# A minibinder against CutA, side chain by side chain

The starting design was a helical minibinder of 94 residues, set against the cation tolerance protein CutA from an unclassified Candidatus Bathyarchaeota archaeon. Every structure here was predicted, and every effect on binding was judged from those models rather than measured.

Target sequence: MKKTTDSRKLSIIVLVTCPDKESANKIASSLIEKKLAACVNTINNVESIFRWKGKIEKSSENLLIIKSKKRLLKKLIADVQQNHPYQLPEILALPIIGGSKAYIDWLNDETQNMI

Starting binder: GKLSENEIYNIAKRLYDEMEELLKKKKGDKYLQKVIKRARKKIKELIERYEGGEKIDPKFLDRILDVVEYILNRLKDEYPEELAGIIDLYDELQ

Computed backbone of the complex, before any changes:
């Protein structure tokens, strides 16, 4: 069954956690330079609590909020994996269901070749 | 899954036809005219390169998708019915 809403939700946010500022900056810069993202925000001092191999773990990490588009998601994930120090990095995509028109237009212009 | 270059080219020609139809139907809509005329110019350039026998850019699909996404981001929220044909072709490219 074909969903018209899927073809209409072109913009996405991708969440990535990084163990330090150096990896966060490396990943953000790579995505911007390759036009795989229009913007990356970094939130420092994120406390992560999770279950891993039966144990509860804690760590202090940095959260990247990446603004991009759905068509680039596979390439974006591959670039993050190549530059991320973890073998199993957190990479999660969410649709942007809306936004100001000018900002959405800017986002898509910065993730494509000039028209 | 993957489309051949010829299949992408045929979809690009159909996109061009959809753009032509939309420009005719919406002559009084200045913003729509501006957006579609710019996209049409780029699609025509890509079609002509392919028809001219030049080596196709390995990113030919991405360039077509860039043009369609330029249209959809600017117009789809306000003109969903008018863009139905273009949306269908966008889905075919993916």
């Amino acid at each position: 069954m074909k969903k018209t809403t899927d073809s209409r939700k072109l913009s996405i946010i991708v969440l990535v956690t990084c163990p330090d500022k150096e990896s966060a900056n490396k990943i953000a810069s790579s995505l911007i330079e390759k036009k795989l993202a229009a913007c990356v925000n970094t939130i420092n001092n994120v406390e992560s609590i999770f279950r891993w191999k039966g144990k509860i773990e804690k760590s202090s990490e940095n959260l990247l909020i990446i603004k991009s588009k759905k068509r680039l998601l596979k390439k974006l994930i591959a670039d993050v994996q190549q530059n991320h120090p973890y073998q199993l990095p957190e990479i999660l995509a969410l649709p942007i269901i809306g936004g100001s028109k000018a900002y959405i237009d800017w986002l898509n212009d910065e993730t494509q070749n000039m028209i | 899954g993957k489309l051949s270059e010829n299949e992408i080219y045929n979809i690009a020609k159909r996109l061009y036809d959809e753009m032509e139809e939309l420009l005719k139907k919406k002559k009084g809509d200045k913003y729509l005219q501006k957006v579609i005329k710019r996209a049409r110019k780029k699609i025509k350039e890509l079609i002509e390169r392919y028809e001219g026998g030049e080596k196709i850019d390995p990113k030919f699909l991405d360039r077509i998708l860039d043009v369609v996404e330029y249209i959809l981001n600017r117009l789809k929220d306000e003109y969903p019915e008018e863009l139905a044909g273009i949306i269908d072709l966008y889905d075919e490219l993916q």

The binder lay with its third helix across the target. Its acidic residues D62, D66 and E69 faced a basic patch formed by the target's K69, R71 and K75. Farther along, binder N73 and R74 met the target helix carrying D105, N108 and D109. Binder Y70, together with R38 from helix 2, touched I115 at the tip of the target's tail, while helix 4 reached the target's S7 and L10.

## Helix 3 and its neighbours

The first mutant, R74K+L83E, left the modelled interaction about as strong as in the starting design. On helix 3, lysine kept the salt bridge to target D109 but gave up arginine's contacts with K101 and D105. On helix 4, E83 formed a salt bridge with target R8, where leucine had lacked a steady partner. The pose also shifted. Gains and losses may have cancelled, and neither swap was kept.

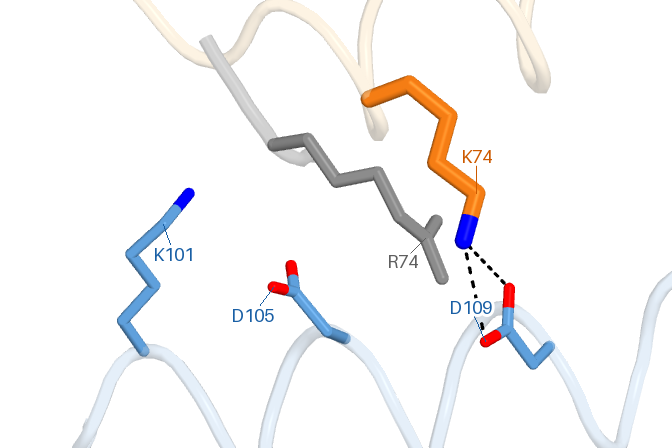
R74K beside target K101, D105 and D109, with the old side chain in gray, the new one in orange and target residues in blue. Each close-up shows one of several predicted models, with close polar atoms joined by dashes; the discussion ignores those that don't recur across predictions.

D66Y+I87H was predicted to destabilize the complex. D66 had formed salt bridges with target K69 and R71 and hydrogen bonds with N113, whereas I87 on helix 4 had only grazed target S7. The mutant could not be placed reliably. Losing the acid was a plausible cause, but the two swaps were not separated.

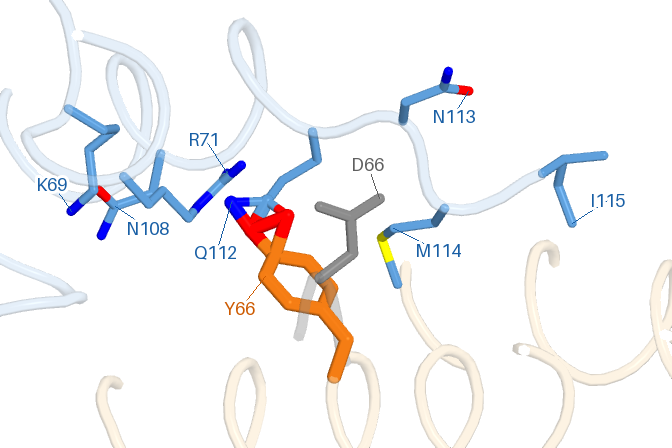
D66Y with target K69, R71 and the tail from Q112 to I115.

With Y70W, the modelled interface improved. Tyrosine had rested against target I115, and tryptophan kept that contact while adding a hydrogen bond to target D109. Its indole offers both a broad nonpolar face and an NH donor, which probably suited a site between a hydrophobic residue and an acid. This became the best design so far.

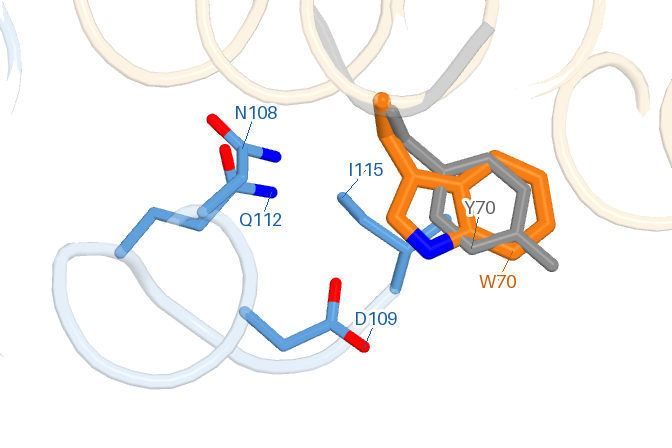
Y70W among target N108, D109, Q112 and I115.

On that background, D66H was expected to reduce affinity sharply. Aspartate had paired with target K69 and R71 and touched Q112, but with histidine no dependable binding arrangement emerged. A larger, mostly neutral ring presumably could not replace a carboxylate between two positive charges. D66 stayed.

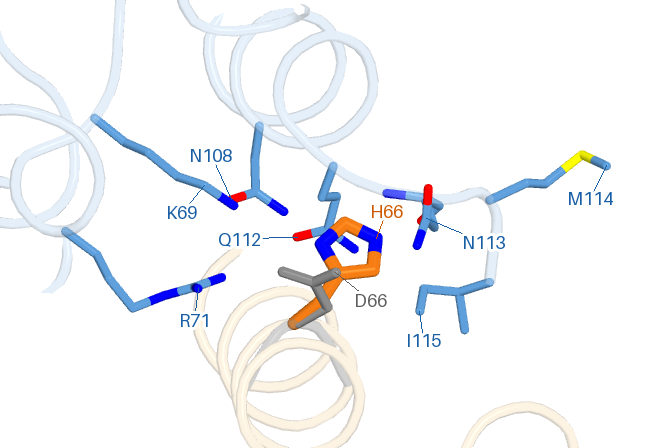
D66H laid onto the earlier design's pose, near target K69, R71, Q112 and N113.

## The edges of the interface

K76R, toward the end of helix 3, made little predicted difference. Lysine had no steady partner in the best design so far, while arginine lay against target R8 and hydrogen-bonded to its backbone. Bringing two positive side chains together may have offset the new contact. The swap was set aside.

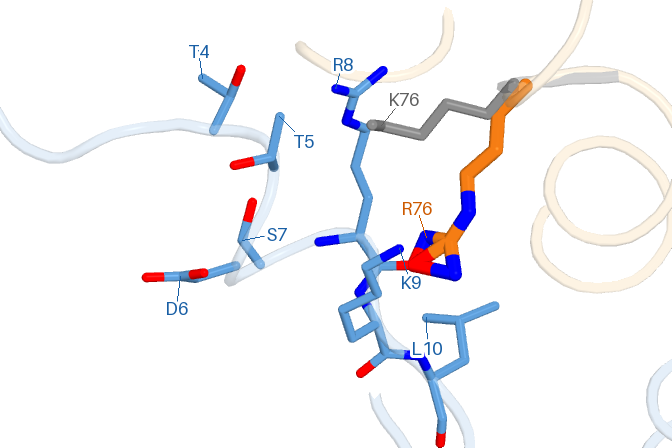
K76R beside the target segment from T4 to L10, including R8.

At the other end of that helix, P58E was predicted to stabilize the complex. Proline had made no lasting contact, but glutamate formed a salt bridge with target K75, extending the binder's acidic stripe along the basic patch. Binder K42, L46 and R63 also settled against target M114, although D66 and N73 each lost a hydrogen bond. The added charge pair and the packing around the tail could both have contributed. P58E was carried forward with Y70W.

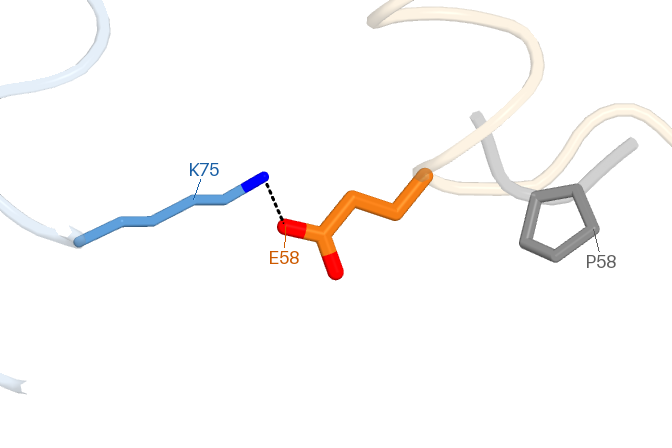
P58E and target K75.

One turn along, D62E left the modelled interaction essentially unchanged. Aspartate had bridged target R71 and K75, and the longer glutamate paired only with K75. Binder D66 and N73 gained hydrogen bonds, while the new packing around target M114 disappeared. Either acid seemed acceptable here, and D62 was retained.

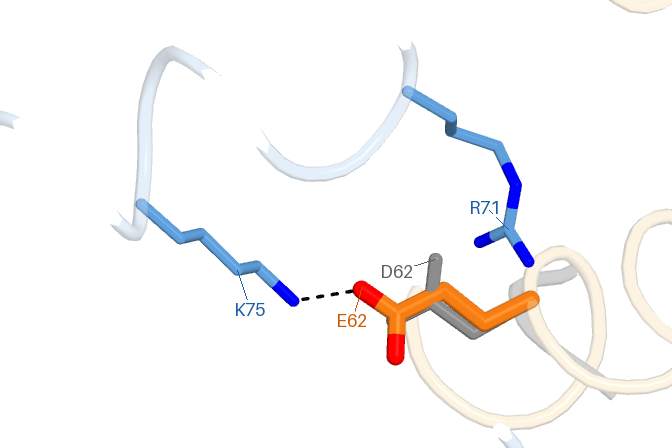
D62E with target R71 and K75.

The modelled interaction got stronger with I87D on helix 4. Isoleucine had only brushed target R8, and aspartate made no steady contact in this model, so direct contacts did not explain the gain. A negative charge near that arginine may have been favorable at longer range. I87D joined the best design so far.

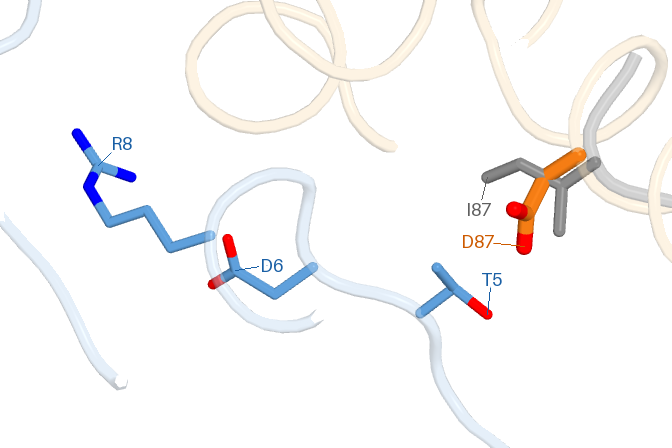
I87D near target T5, D6 and R8.

R38M, on helix 2, was expected to hurt. Arginine had leaned on target I115, whereas methionine lay against M114. Binder W70 also picked up M114, but L46 and R63 lost it, and binder V67 lost I115. The rearranged packing apparently held the tail less well, so R38 remained.

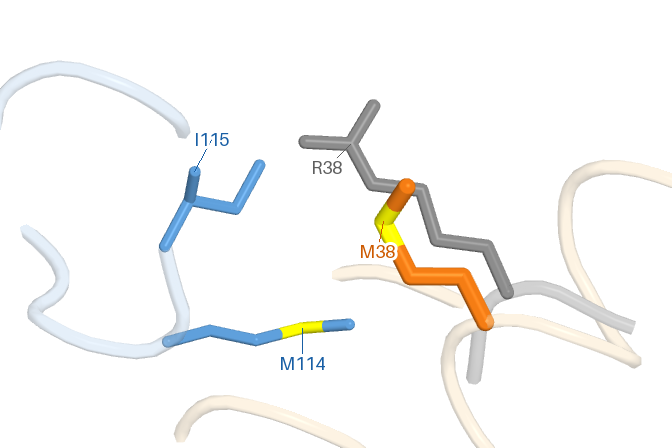
R38M beside target M114 and I115.

## The middle of the binding face

D66N+W70Y was predicted to destabilize the complex severely and was dropped. It removed both the charge that paired with target K69 and R71 and the indole that bonded to target D109, and the resulting model was too uncertain to show new contacts. Asparagine is nearly aspartate's size, which hinted that charge mattered, but the simultaneous return to tyrosine prevented a clean attribution.

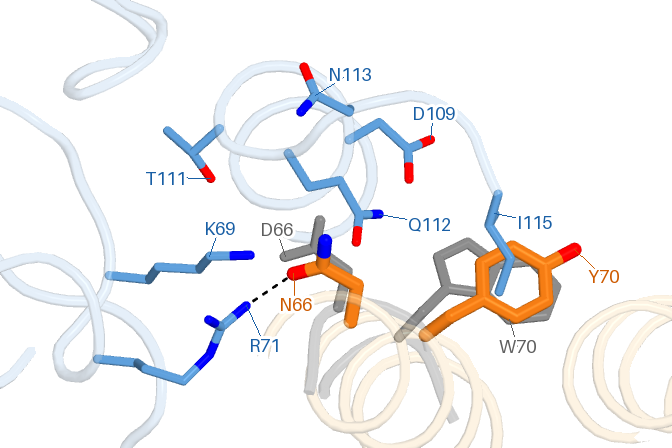
D66N+W70Y with target K69, R71, D109, Q112, N113 and I115.

With L65Y, the modelled interface deteriorated greatly. Leucine had lain against target R71, and so did tyrosine. Elsewhere, binder E69 lost contact with target L10, and binder R38 gained a hydrogen bond to the backbone of I115. These modest changes did not account for so large an effect, though the ring may have been too bulky beside the salt bridges. Leucine stayed.

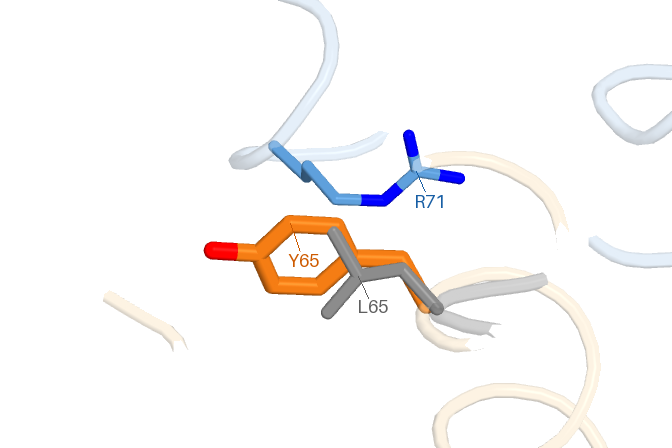
L65Y next to target R71.

N73Q was expected neither to help nor to hurt. Both amides hydrogen-bonded to target D105 and touched N108, and the longer glutamine also reached I104. The site seemed to have room for the extra length without rewarding it, and N73 was kept.

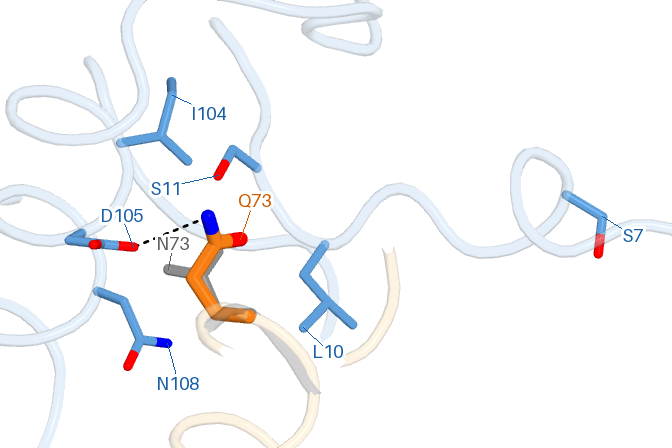
N73Q among target L10, I104, D105 and N108.

D66H was then tried on the design that now included E58 and D87, and the modelled interaction got much weaker. Aspartate had linked target K69 and R71 with the tail residues Q112, N113 and M114, while the histidine mutant again had no trustworthy placement. The acids added elsewhere apparently could not stand in for this one, and the swap was rejected.

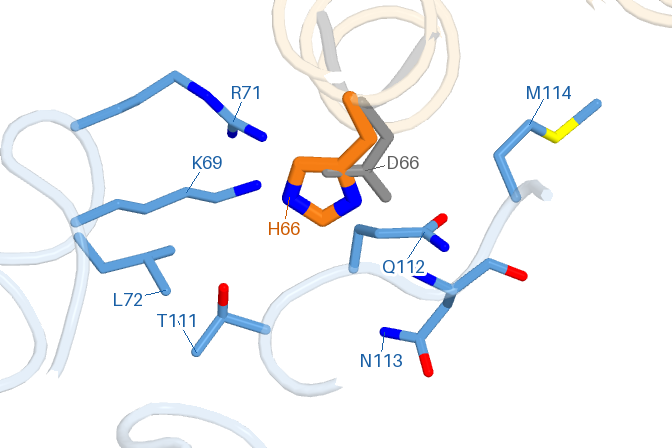
D66H laid onto the earlier design's pose, with target K69, R71 and T111 to M114.

W70M was expected to reduce affinity substantially. Methionine only skimmed target N108 and Q112, keeping neither tryptophan's bond to D109 nor its contact with I115. Binder R38 and L46 also let go of the tail. A flexible hydrophobic chain seemed insufficient here, and it was not adopted.

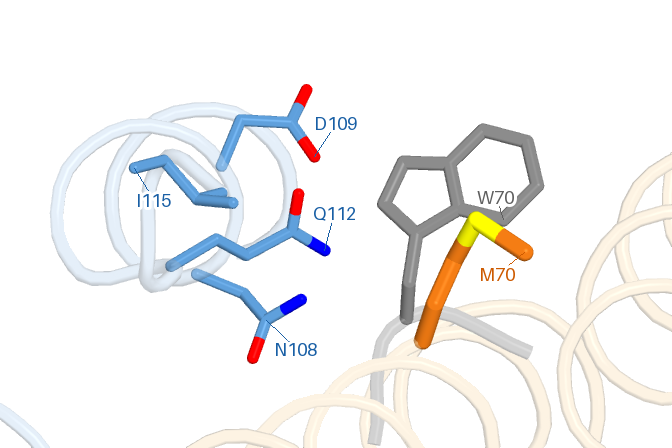
W70M with target N108, D109, Q112 and I115.

At the same position, W70R was predicted to destabilize the complex markedly. Arginine could in principle have paired with target D109, but the prediction gave no reliable geometry for the complex. Taken with tyrosine and methionine, this suggested that the site favored a large, rigid surface against I115 combined with a donor placed to reach D109. W70 remained.

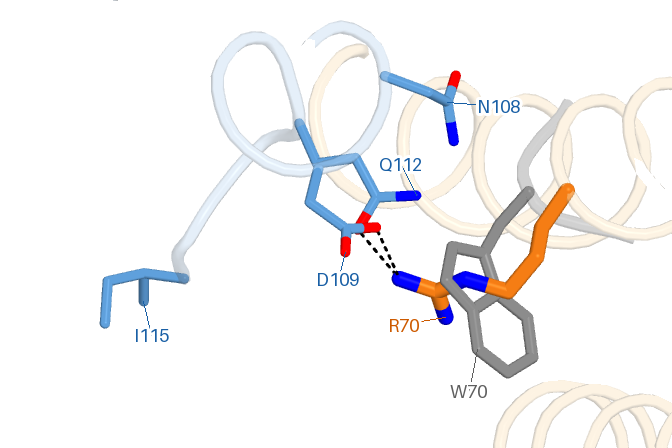
W70R with target N108, D109, Q112 and I115.

E69D+R74Y made the modelled interaction far weaker. Binder E69 had formed salt bridges with target K69 and R71, and binder R74 with target D109. The mutant's position on the target was uncertain. A shorter acid might have fallen short of its partners, and tyrosine lacked arginine's charge, so either swap or both could have been responsible. Neither was kept.

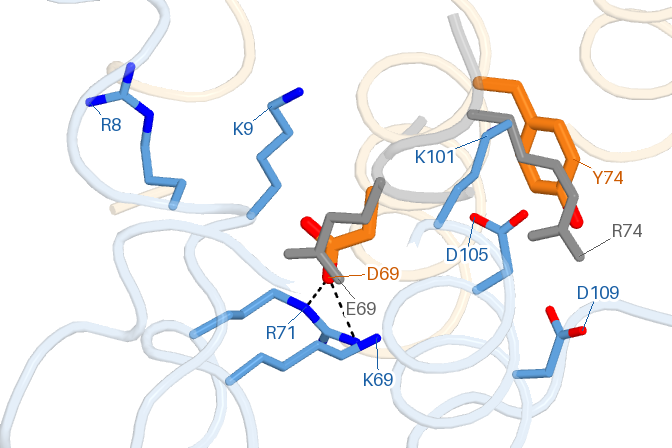
E69D+R74Y with target K69, R71, K101, D105 and D109.

## Around the target's two ends

V67M+K76R, both on helix 3, was expected to enhance affinity. Valine had touched target M114 and I115, while methionine contacted only I115. Lysine had just grazed target T5, D6 and S7, while arginine lay along R8 and bonded to its backbone, despite their like charges. K76R alone had been neutral, which pointed toward methionine or the combination, but that comparison came before I87D and P58E, leaving the credit uncertain. Both swaps entered the best design so far.

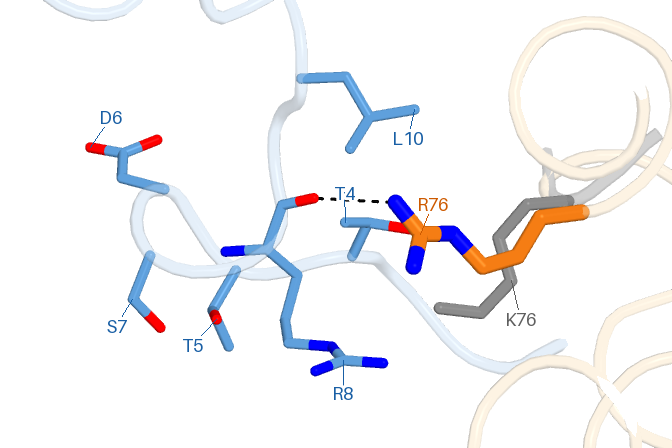
K76R near target T5, D6, S7 and R8.

With L46R+N73S, the modelled interface deteriorated sharply. Leucine on helix 2 had sat against target M114, and arginine found no steady partner. Serine preserved asparagine's contacts with target D105 and N108. Farther away, binder E58 lost its salt bridge to target K75, and binder P80 lost touch with target K2. Putting a charge into the packing around M114 was a plausible cause, though neither swap was tested alone. Both were discarded.

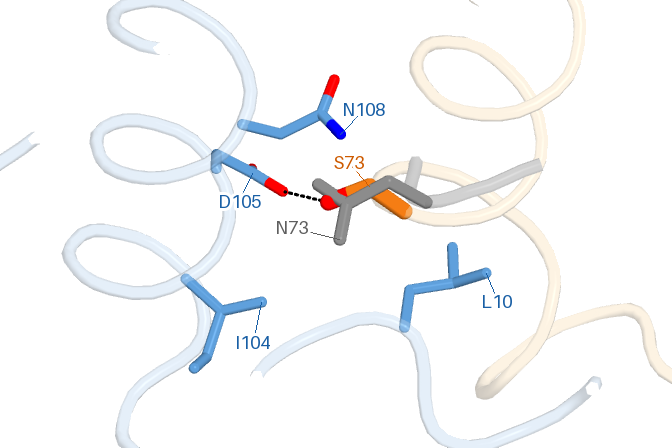
N73S among target L10, I104, D105 and N108.

## What this surface of CutA wants

The best design overall carried P58E+V67M+Y70W+K76R+I87D. Its modelled interaction was far stronger than that of the starting design, and its interface was predicted with confidence. In this model, binder D87 did form a salt bridge with target R8.

Final binder: GKLSENEIYNIAKRLYDEMEELLKKKKGDKYLQKVIKRARKKIKELIERYEGGEKIDEKFLDRILDMVEWILNRLRDEYPEELAGIDDLYDELQ

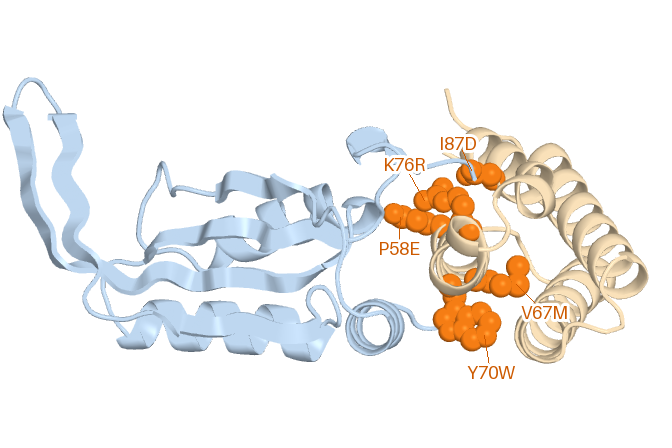
The whole final complex, with the target in pale blue, the binder in pale orange and the side chains that differ from the start as orange spheres.

The predictions favored an acidic stripe on helix 3 facing the target's K69, R71 and K75. Aspartate at binder position 66 was central, glutamate at 58 extended the stripe, and either acid served at 62. Binder E69 and R74 supplied further salt bridges, although E69 was changed only alongside R74. At position 70, tryptophan was preferred over tyrosine, methionine and arginine, probably because it engaged both target D109 and I115.

Around that core, the models favored enclosing the target's M114 and I115 with binder R38, L46 and M67, and meeting target R8 with an acid at 87. M67 and R76 were favored as a pair, and either amide suited position 73. The predictions argued against removing the charge at 66, replacing the indole at 70, putting a bulky tyrosine in place of leucine at 65, or disturbing the packing around the target's tail.